# Designing a minibinder against bacterial shikimate kinase

The target is bacterial shikimate kinase: MRDRNNNIILTGFMGSGKTTAGIRLSYRLRLPLLDTDKWIEKEEGRTISEIFALQGEETFRKMETSALRTLLELEGEQIISTGGGLPMREENRELLKKLGTVVFLRIKPETVYERLKGDNTRPLLKKADPMKEIRRLLELRNPVYQECADITVDVDGKDFEEIISEIIDRTGKNKETDHENTSH

The starting binder is: SMTWKELKEQAAEEAPNEEAFADAILKGLESSGKFDSPEGRFMKVIMLIEALDYLDEVKAANQ

Backbone model:
């Protein structure tokens, strides 16, 4: 009898390290990794940028919801990395809570800027005052990320070893029963 | 028809940071269609770790 699936879901703003944290967490726990943005790109044969340009943002947000519904049907335990905008839709928050434990990788605006400066593919960084836009978006999004999250992990000033260890400790995945997962 | 070596090398050359590198490698592996089975999904993780180690070696060699 199960009220929710056993996935670990990573959420957070761009620059929070969701992809790298997902990779390292998956390796540490010997669990598969699914990335919702890459899942959508594979299904559509287009990049996220192309989907926005050709089909619009609302269509992309519907694709995110559809991806979550499909992921609910998957058997087993997985690490799921999500796009930064995915939790902003209430329906998606409800689906995330059914998928498993939601981990919010919380990041300060200064850290976002430092990690993403030099990435010319980000429209946010092409703005006249990128820091002002980063602060504005984080102020809008952080309350939503936090409300959705079962666990909030601050990433500022931490290396990935520290971040991964904190996630493992707080999700309880370091229990003795985890030894059985490595023998198969 | 990019090989695993070519994917790693191109991503290391082009990516502005480790997260962008990780994104590029993951995208390349997903696009191949070779990793959709349960076994394949974990093999993908092993390859991603190998790629991150490769990036570290490239950075060290540039010292």
């Amino acid at each position: 009898m199960r009220d929710r699936n056993n996935n670990i879901i990573l959420t957070g703003f761009m620059g929070s390290g969701k992809t790298t944290a997902g990779i390292r967490l998956s390796y540490r726990l010997r669990l598969p990794l699914l990335d919702t943005d890459k899942w959508i790109e594979k299904e559509e044969g287009r990049t996220i940028s192309e989907i926005f340009a050709l089909q619009g943002e609302e269509t992309f947000r519907k694709m995110e919801t559809s991806a979550l519904r499909t992921l609910l049907e998957l058997e087993g335990e997985q690490i799921i990395s999500t796009g930064g905008g995915l939790p902003m839709r209430e329906e998606n928050r409800e689906l995330l809570k059914k998928l498993g434990t939601v981990v919010f990788l919380r990041i300060k605006p200064e850290t976002v800027y430092e990690r993403l400066k030099g990435d010319n593919t980000r429209p946010l960084l092409k703005k006249a005052d990128p820091m002002k836009e980063i602060r504005r978006l984080l102020e809008l999004r952080n309350p939503v990320y936090q409300e959705c999250a079962d666990i909030t992990v601050d990433v500022d000033g931490k290396d990935f070893e520290e971040i991964i260890s904190e996630i493992i400790d707080r999700t309880g995945k370091n229990k003795e029963t985890d030894h059985e997962n490595t023998s198969h | 028809s990019m090989t695993w070596k070519e994917l790693k090398e191109q991503a290391a050359e082009e990516a502005p940071n480790e997260e962008a590198f990780a994104d590029a490698i993951l995208k390349g592996l997903e696009s191949s269609g070779k990793f959709d089975s349960p076994e394949g999904r974990f093999m993908k993780v092993i390859m991603l770790i190998e790629a991150l180690d490769y990036l570290d070696e490239v950075k060290a060699a540039n010292q």

All structures and outcomes here come from computational predictions of the complex, not from measurements.

## Trial 1: E to D at position 30

Q: What happens when E30, in the binder's second helix, is shortened to D?

A: The design ranks worse, and the starting sequence remains the working design. E30 only grazes the target's K38 and K42, yet with D the binder cannot be placed reliably. Such faint contacts do not explain the loss.

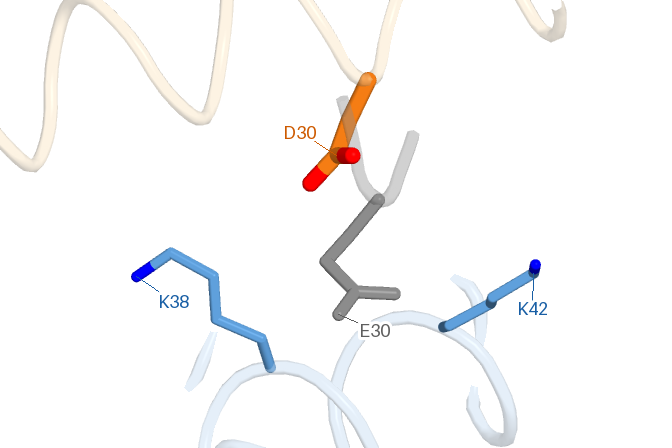
E to D at binder position 30 beside target K38 and K42, with the old side chain gray, the new one orange and target residues blue. The close-ups each come from a single predicted structure, whose polar contacts are dashed; the discussion ignores those that don't recur across predictions.

## Trial 2: A to T at position 24, E to S at position 30

Q: Suppose position 30 takes S, while A24 in the same helix becomes T?

A: This pair ranks better and becomes the working design. Position 24 makes no lasting target contact either way, and S30 brushes the target's K38 and K42 as E30 did. The contacts offer no reason for the gain, and neither mutation can be credited alone.

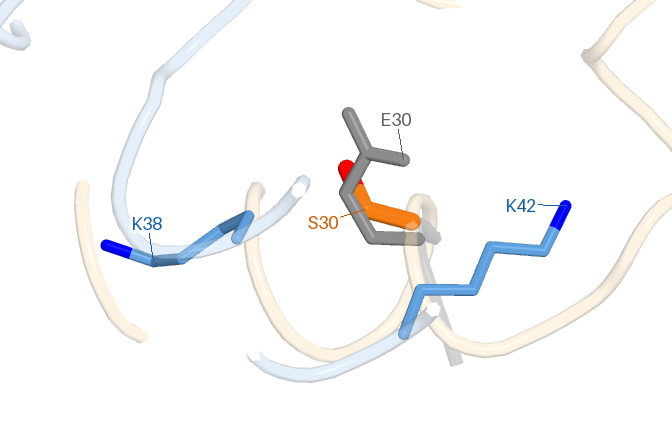
E to S at binder position 30, with target K38 and K42.

## Trial 3: D to S at position 36, F to L at position 42

Q: How does the binder fare with S for D36 in a loop and L for F42 in the third helix?

A: It ranks far worse, with no dependable placement on the target. D36 forms a salt bridge with the target's K42, and F42 rests against the target's R30. Removing either the charge or the broad aromatic face could be responsible.

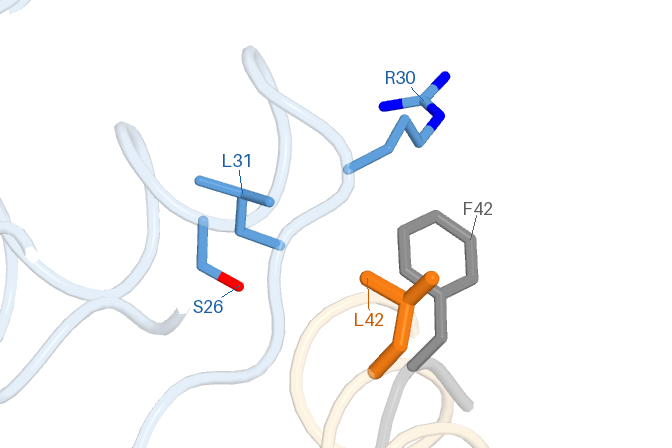
F to L at binder position 42, with target S26, R30 and L31.

## Trial 4: I to P at position 49

Q: What does P do in place of I49, in the third helix?

A: The ranking is far worse. I49 lies against the target's I23, R24 and Y27, whereas the variant's position is uncertain. Proline offers less nonpolar surface and lacks the backbone NH that a helix needs, so it probably harms both packing and helix shape.

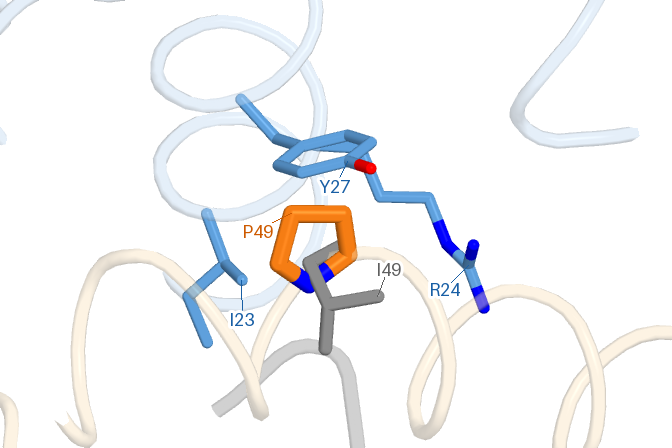
I to P at binder position 49, overlaid on the earlier design's pose, with target I23, R24 and Y27.

## Trial 5: V to M at position 45

Q: What if V45, one turn earlier, becomes M?

A: The variant ranks far worse and has no trustworthy docked arrangement. V45 nestles against the target's S26, Y27 and L33. Methionine is also nonpolar, but its longer side chain may not fit there.

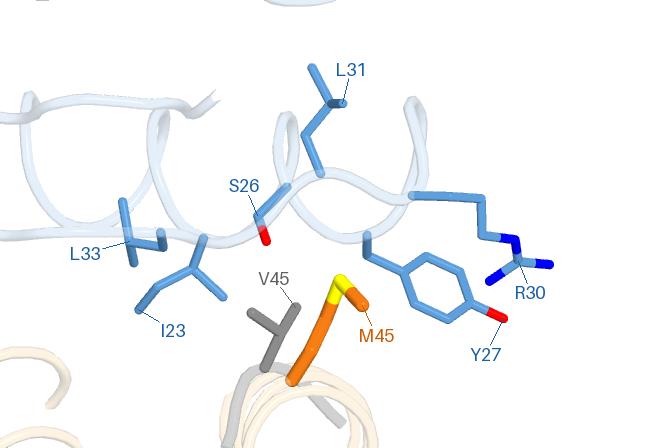
V to M at binder position 45, with target I23, S26, Y27, R30, L31 and L33.

## Trial 6: N to E at position 17, D to Q at position 23

Q: What follows from changing loop residue N17 to E and second-helix D23 to Q?

A: Together they rank far worse, leaving the binder's placement in doubt. N17 hydrogen-bonds to the backbone of the target's R115, and D23 pairs with the target's K38. E lacks the amide of N, and Q lacks the charge of D; either loss might matter.

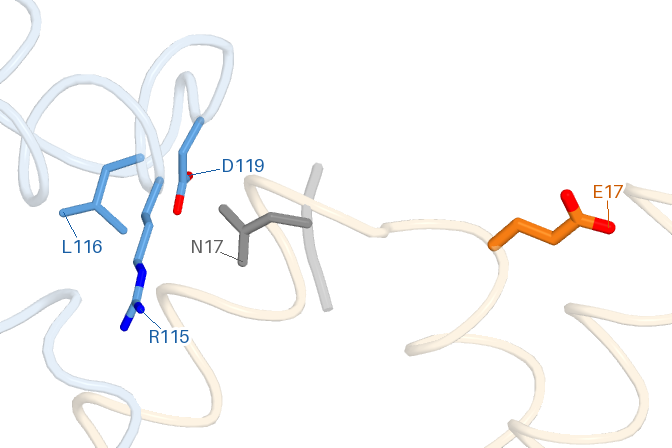
N to E at binder position 17, overlaid on the earlier design's pose, with target R115, L116 and D119.

## Trial 7: E to K at position 13

Q: How does reversing the charge of E13, in the first helix, affect things?

A: The ranking is about the same, and the working design keeps E13. Neither side chain makes steady contact with the target, which probably explains the indifference.

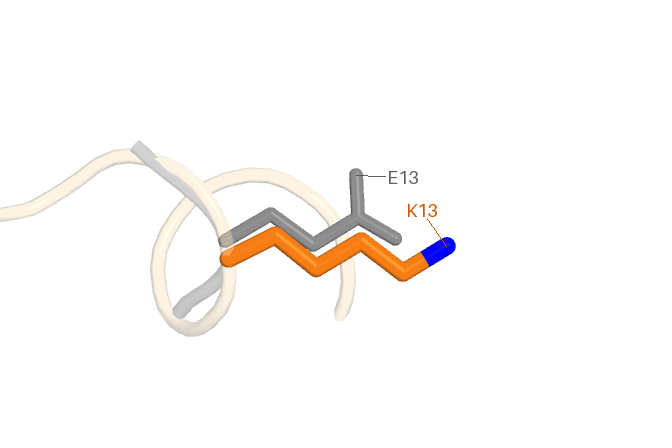
E to K at binder position 13, with no target residue near enough to draw.

## Trial 8: P to K at position 16, E to Q at position 19

Q: What about K for loop residue P16, with Q for E19 in the second helix?

A: The result ranks far worse, and no reliable complex emerges. P16 leans on the target's D119. E19 sits against the target's G17 and T19, hydrogen-bonding to the backbone of K18, T19 and T20 and to the threonine side chains. This target stretch belongs to the kinase's phosphate-binding loop. Backbone NH groups welcome an anion, so neutral Q may suit it poorly, though losing the rigid proline could also contribute.

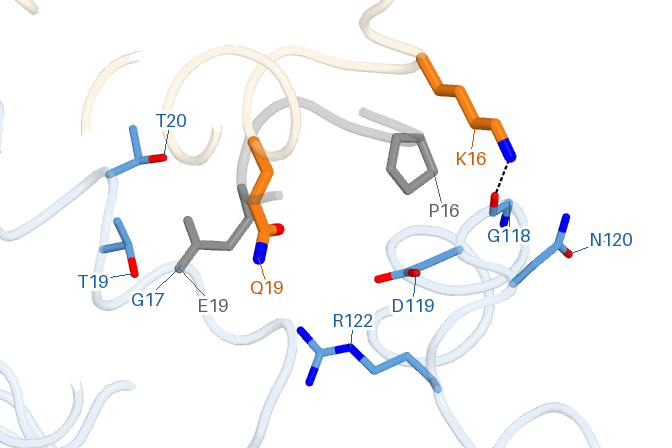
E to Q at binder position 19 and P to K at 16, with target G17, T19, T20, G118, D119, N120 and R122.

## Trial 9: I to W at position 49

Q: How does a large aromatic residue, W, fare in place of I49?

A: Far worse, in the ranking, and the binder's placement is again unresolved. The ring may be too bulky for the spot I49 occupies beside the target's I23, R24 and Y27. Taken with proline, this suggests a need for a medium-sized, helix-compatible side chain.

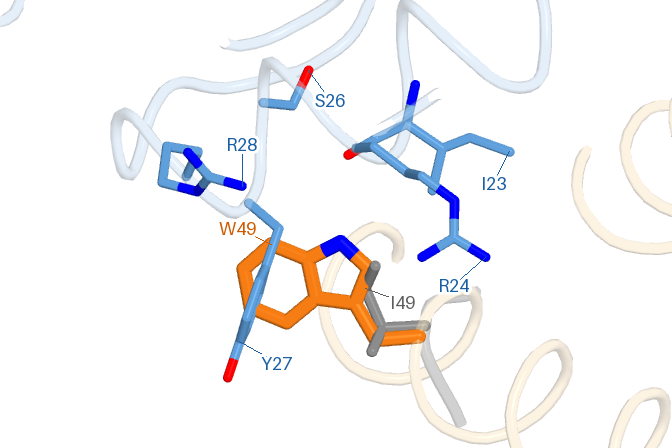
I to W at binder position 49, overlaid on the earlier design's pose, with target I23, R24, S26, Y27 and R28.

## Trial 10: E to H at position 18, E to Q at position 19

Q: What happens when the neighboring E18 and E19 become H and Q?

A: The design ranks far worse, without a credible docking position. The mutations remove the charge behind E18's salt bridge to the target's R24 and neutralize E19. Both variants containing Q19 fare badly, but each carries another mutation, so Q19 cannot take sole blame.

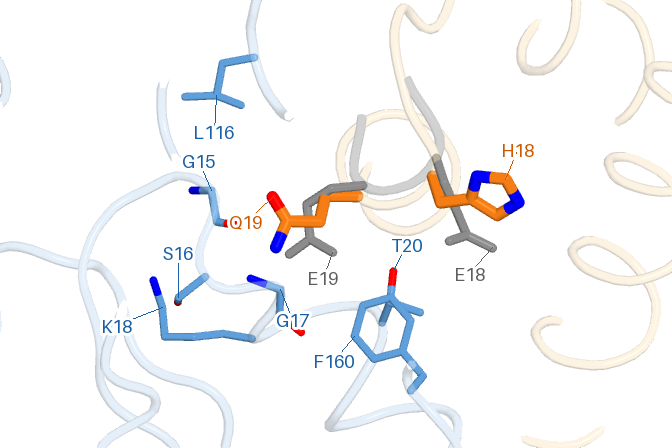
E to Q at binder position 19 and E to H at 18, overlaid on the earlier design's pose, with target G15, S16, G17, K18, T20, L116 and F160.

## Trial 11: E to D at position 19

Q: And if position 19 keeps its charge but shortens from E to D?

A: This ranks worse. D19 still hydrogen-bonds to the backbone and side chain of the target's T20, but loses the contacts with G17, K18 and T19. Charge alone seems insufficient: glutamate's extra carbon apparently supplies the reach.

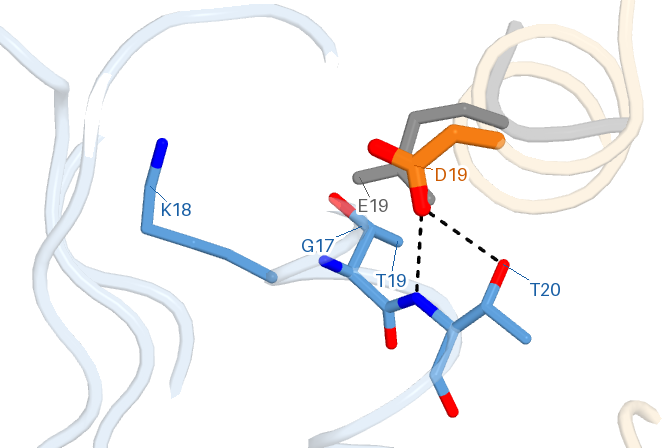
E to D at binder position 19, with target G17, K18, T19 and T20.

## Trial 12: D to E at position 23, L to A at position 26

Q: What comes of lengthening D23 to E while trimming L26 to A in the second helix?

A: The combination ranks worse. E23 trades D23's salt bridge with the target's K38 for packing and hydrogen bonding with T19. A26 loses the leucine's hold on the target's L33, D35 and K38. Binder P16 gains contact with the target's G118, but the losses appear to outweigh the gains, and the two mutations cannot be separated.

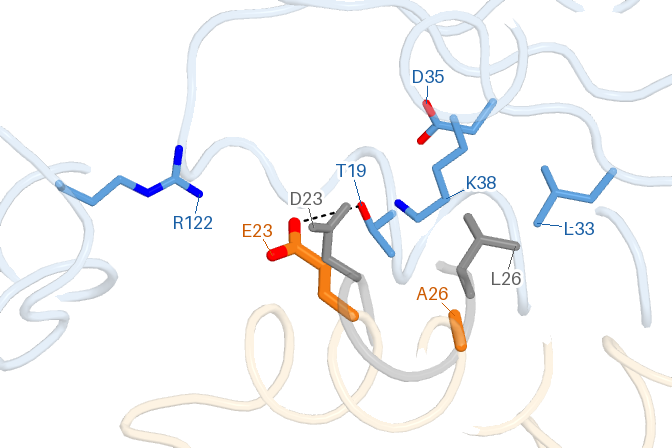
D to E at binder position 23 and L to A at 26, with target T19, L33, D35, K38 and R122.

## Trial 13: K to A at position 44

Q: What if K44, in the third helix, is cut back to A?

A: The design ranks far better and becomes the working design, retaining T24 and S30. K44 has only a glancing contact with the target's L33, and A44 has no persistent contact. No new interaction at this position explains the gain. Perhaps removing a long, charged side chain beside a nonpolar residue lets the helix settle more comfortably.

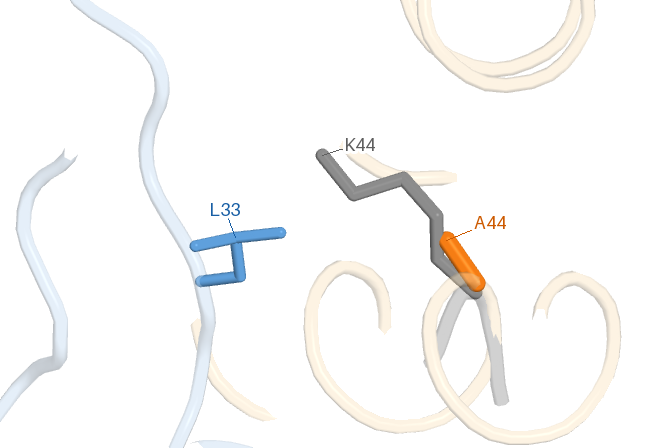
K to A at binder position 44, with target L33.

## Trial 14: R to Y at position 41

Q: How does Y serve in place of R41, also in the third helix?

A: It ranks far worse. R41 lies along the target's P32 and L34 and hydrogen-bonds to Q78. Y41 keeps P32, but otherwise turns to packing against L31 and hydrogen-bonding to its backbone and to S26. Meanwhile, binder E19 loses its packing with the target's G17 and its bonds to the K18 and T19 backbone, picking up G15, and binder A22 meets T19. These distant changes suggest that the binder shifts, weakening E19's hold.

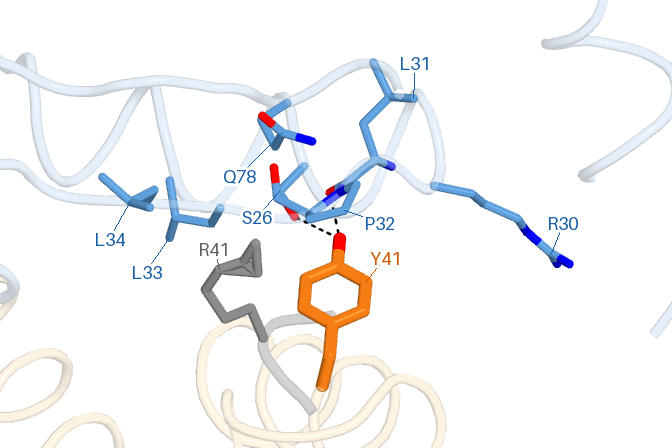
R to Y at binder position 41, with target S26, R30, L31, P32, L33, L34 and Q78.

## Trial 15: V to I at position 45

Q: What happens when V45 gains one carbon and becomes I?

A: The ranking is far worse, and the variant cannot be docked with confidence. Since both I and M fare badly, the space beside the target's S26, Y27 and L33 seems to leave little room beyond valine.

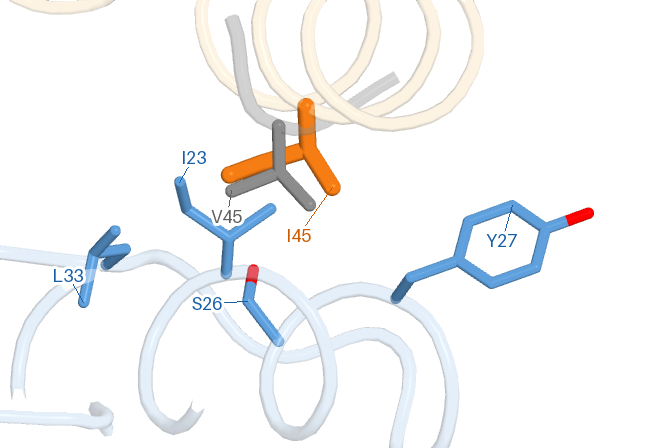
V to I at binder position 45, with target I23, S26, Y27 and L33.

## The final design and what the target wants

The best design, from trial 13, carries A to T at position 24, E to S at position 30 and K to A at position 44. It ranks far better than the start, and its predicted interface is confident.

Its sequence is: SMTWKELKEQAAEEAPNEEAFADTILKGLSSSGKFDSPEGRFMAVIMLIEALDYLDEVKAANQ

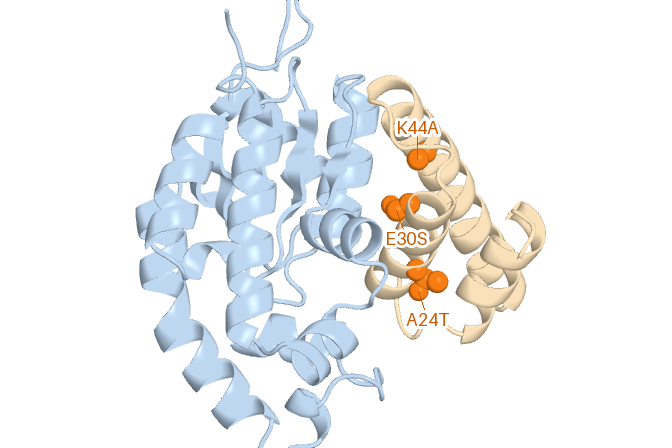
The whole final complex, with the target pale blue, the binder pale orange and side chains that differ from the start as orange spheres.

The predictions favor glutamate at binder position 19, long enough to reach the target's G17 to T20 stretch. They also favor closely fitted nonpolar residues on the third helix: V45 against the target's S26, Y27 and L33, and I49 against I23 and Y27, with L48 alongside on I23. R41 supplies a long side chain that reaches the target's Q78.

Binder E18, D23 and D36 provide acidic partners for the target's R24, K38 and K42, while P16, N17, L26 and F42 add packing or hydrogen bonding. These are worth keeping, although each is tested only in a paired mutation.

At the margins, the predictions favor a small A44 and the pairing of T24 with S30. They disfavor extra bulk at 45 or 49, proline at 49, tyrosine at 41, and aspartate at 19 or 30.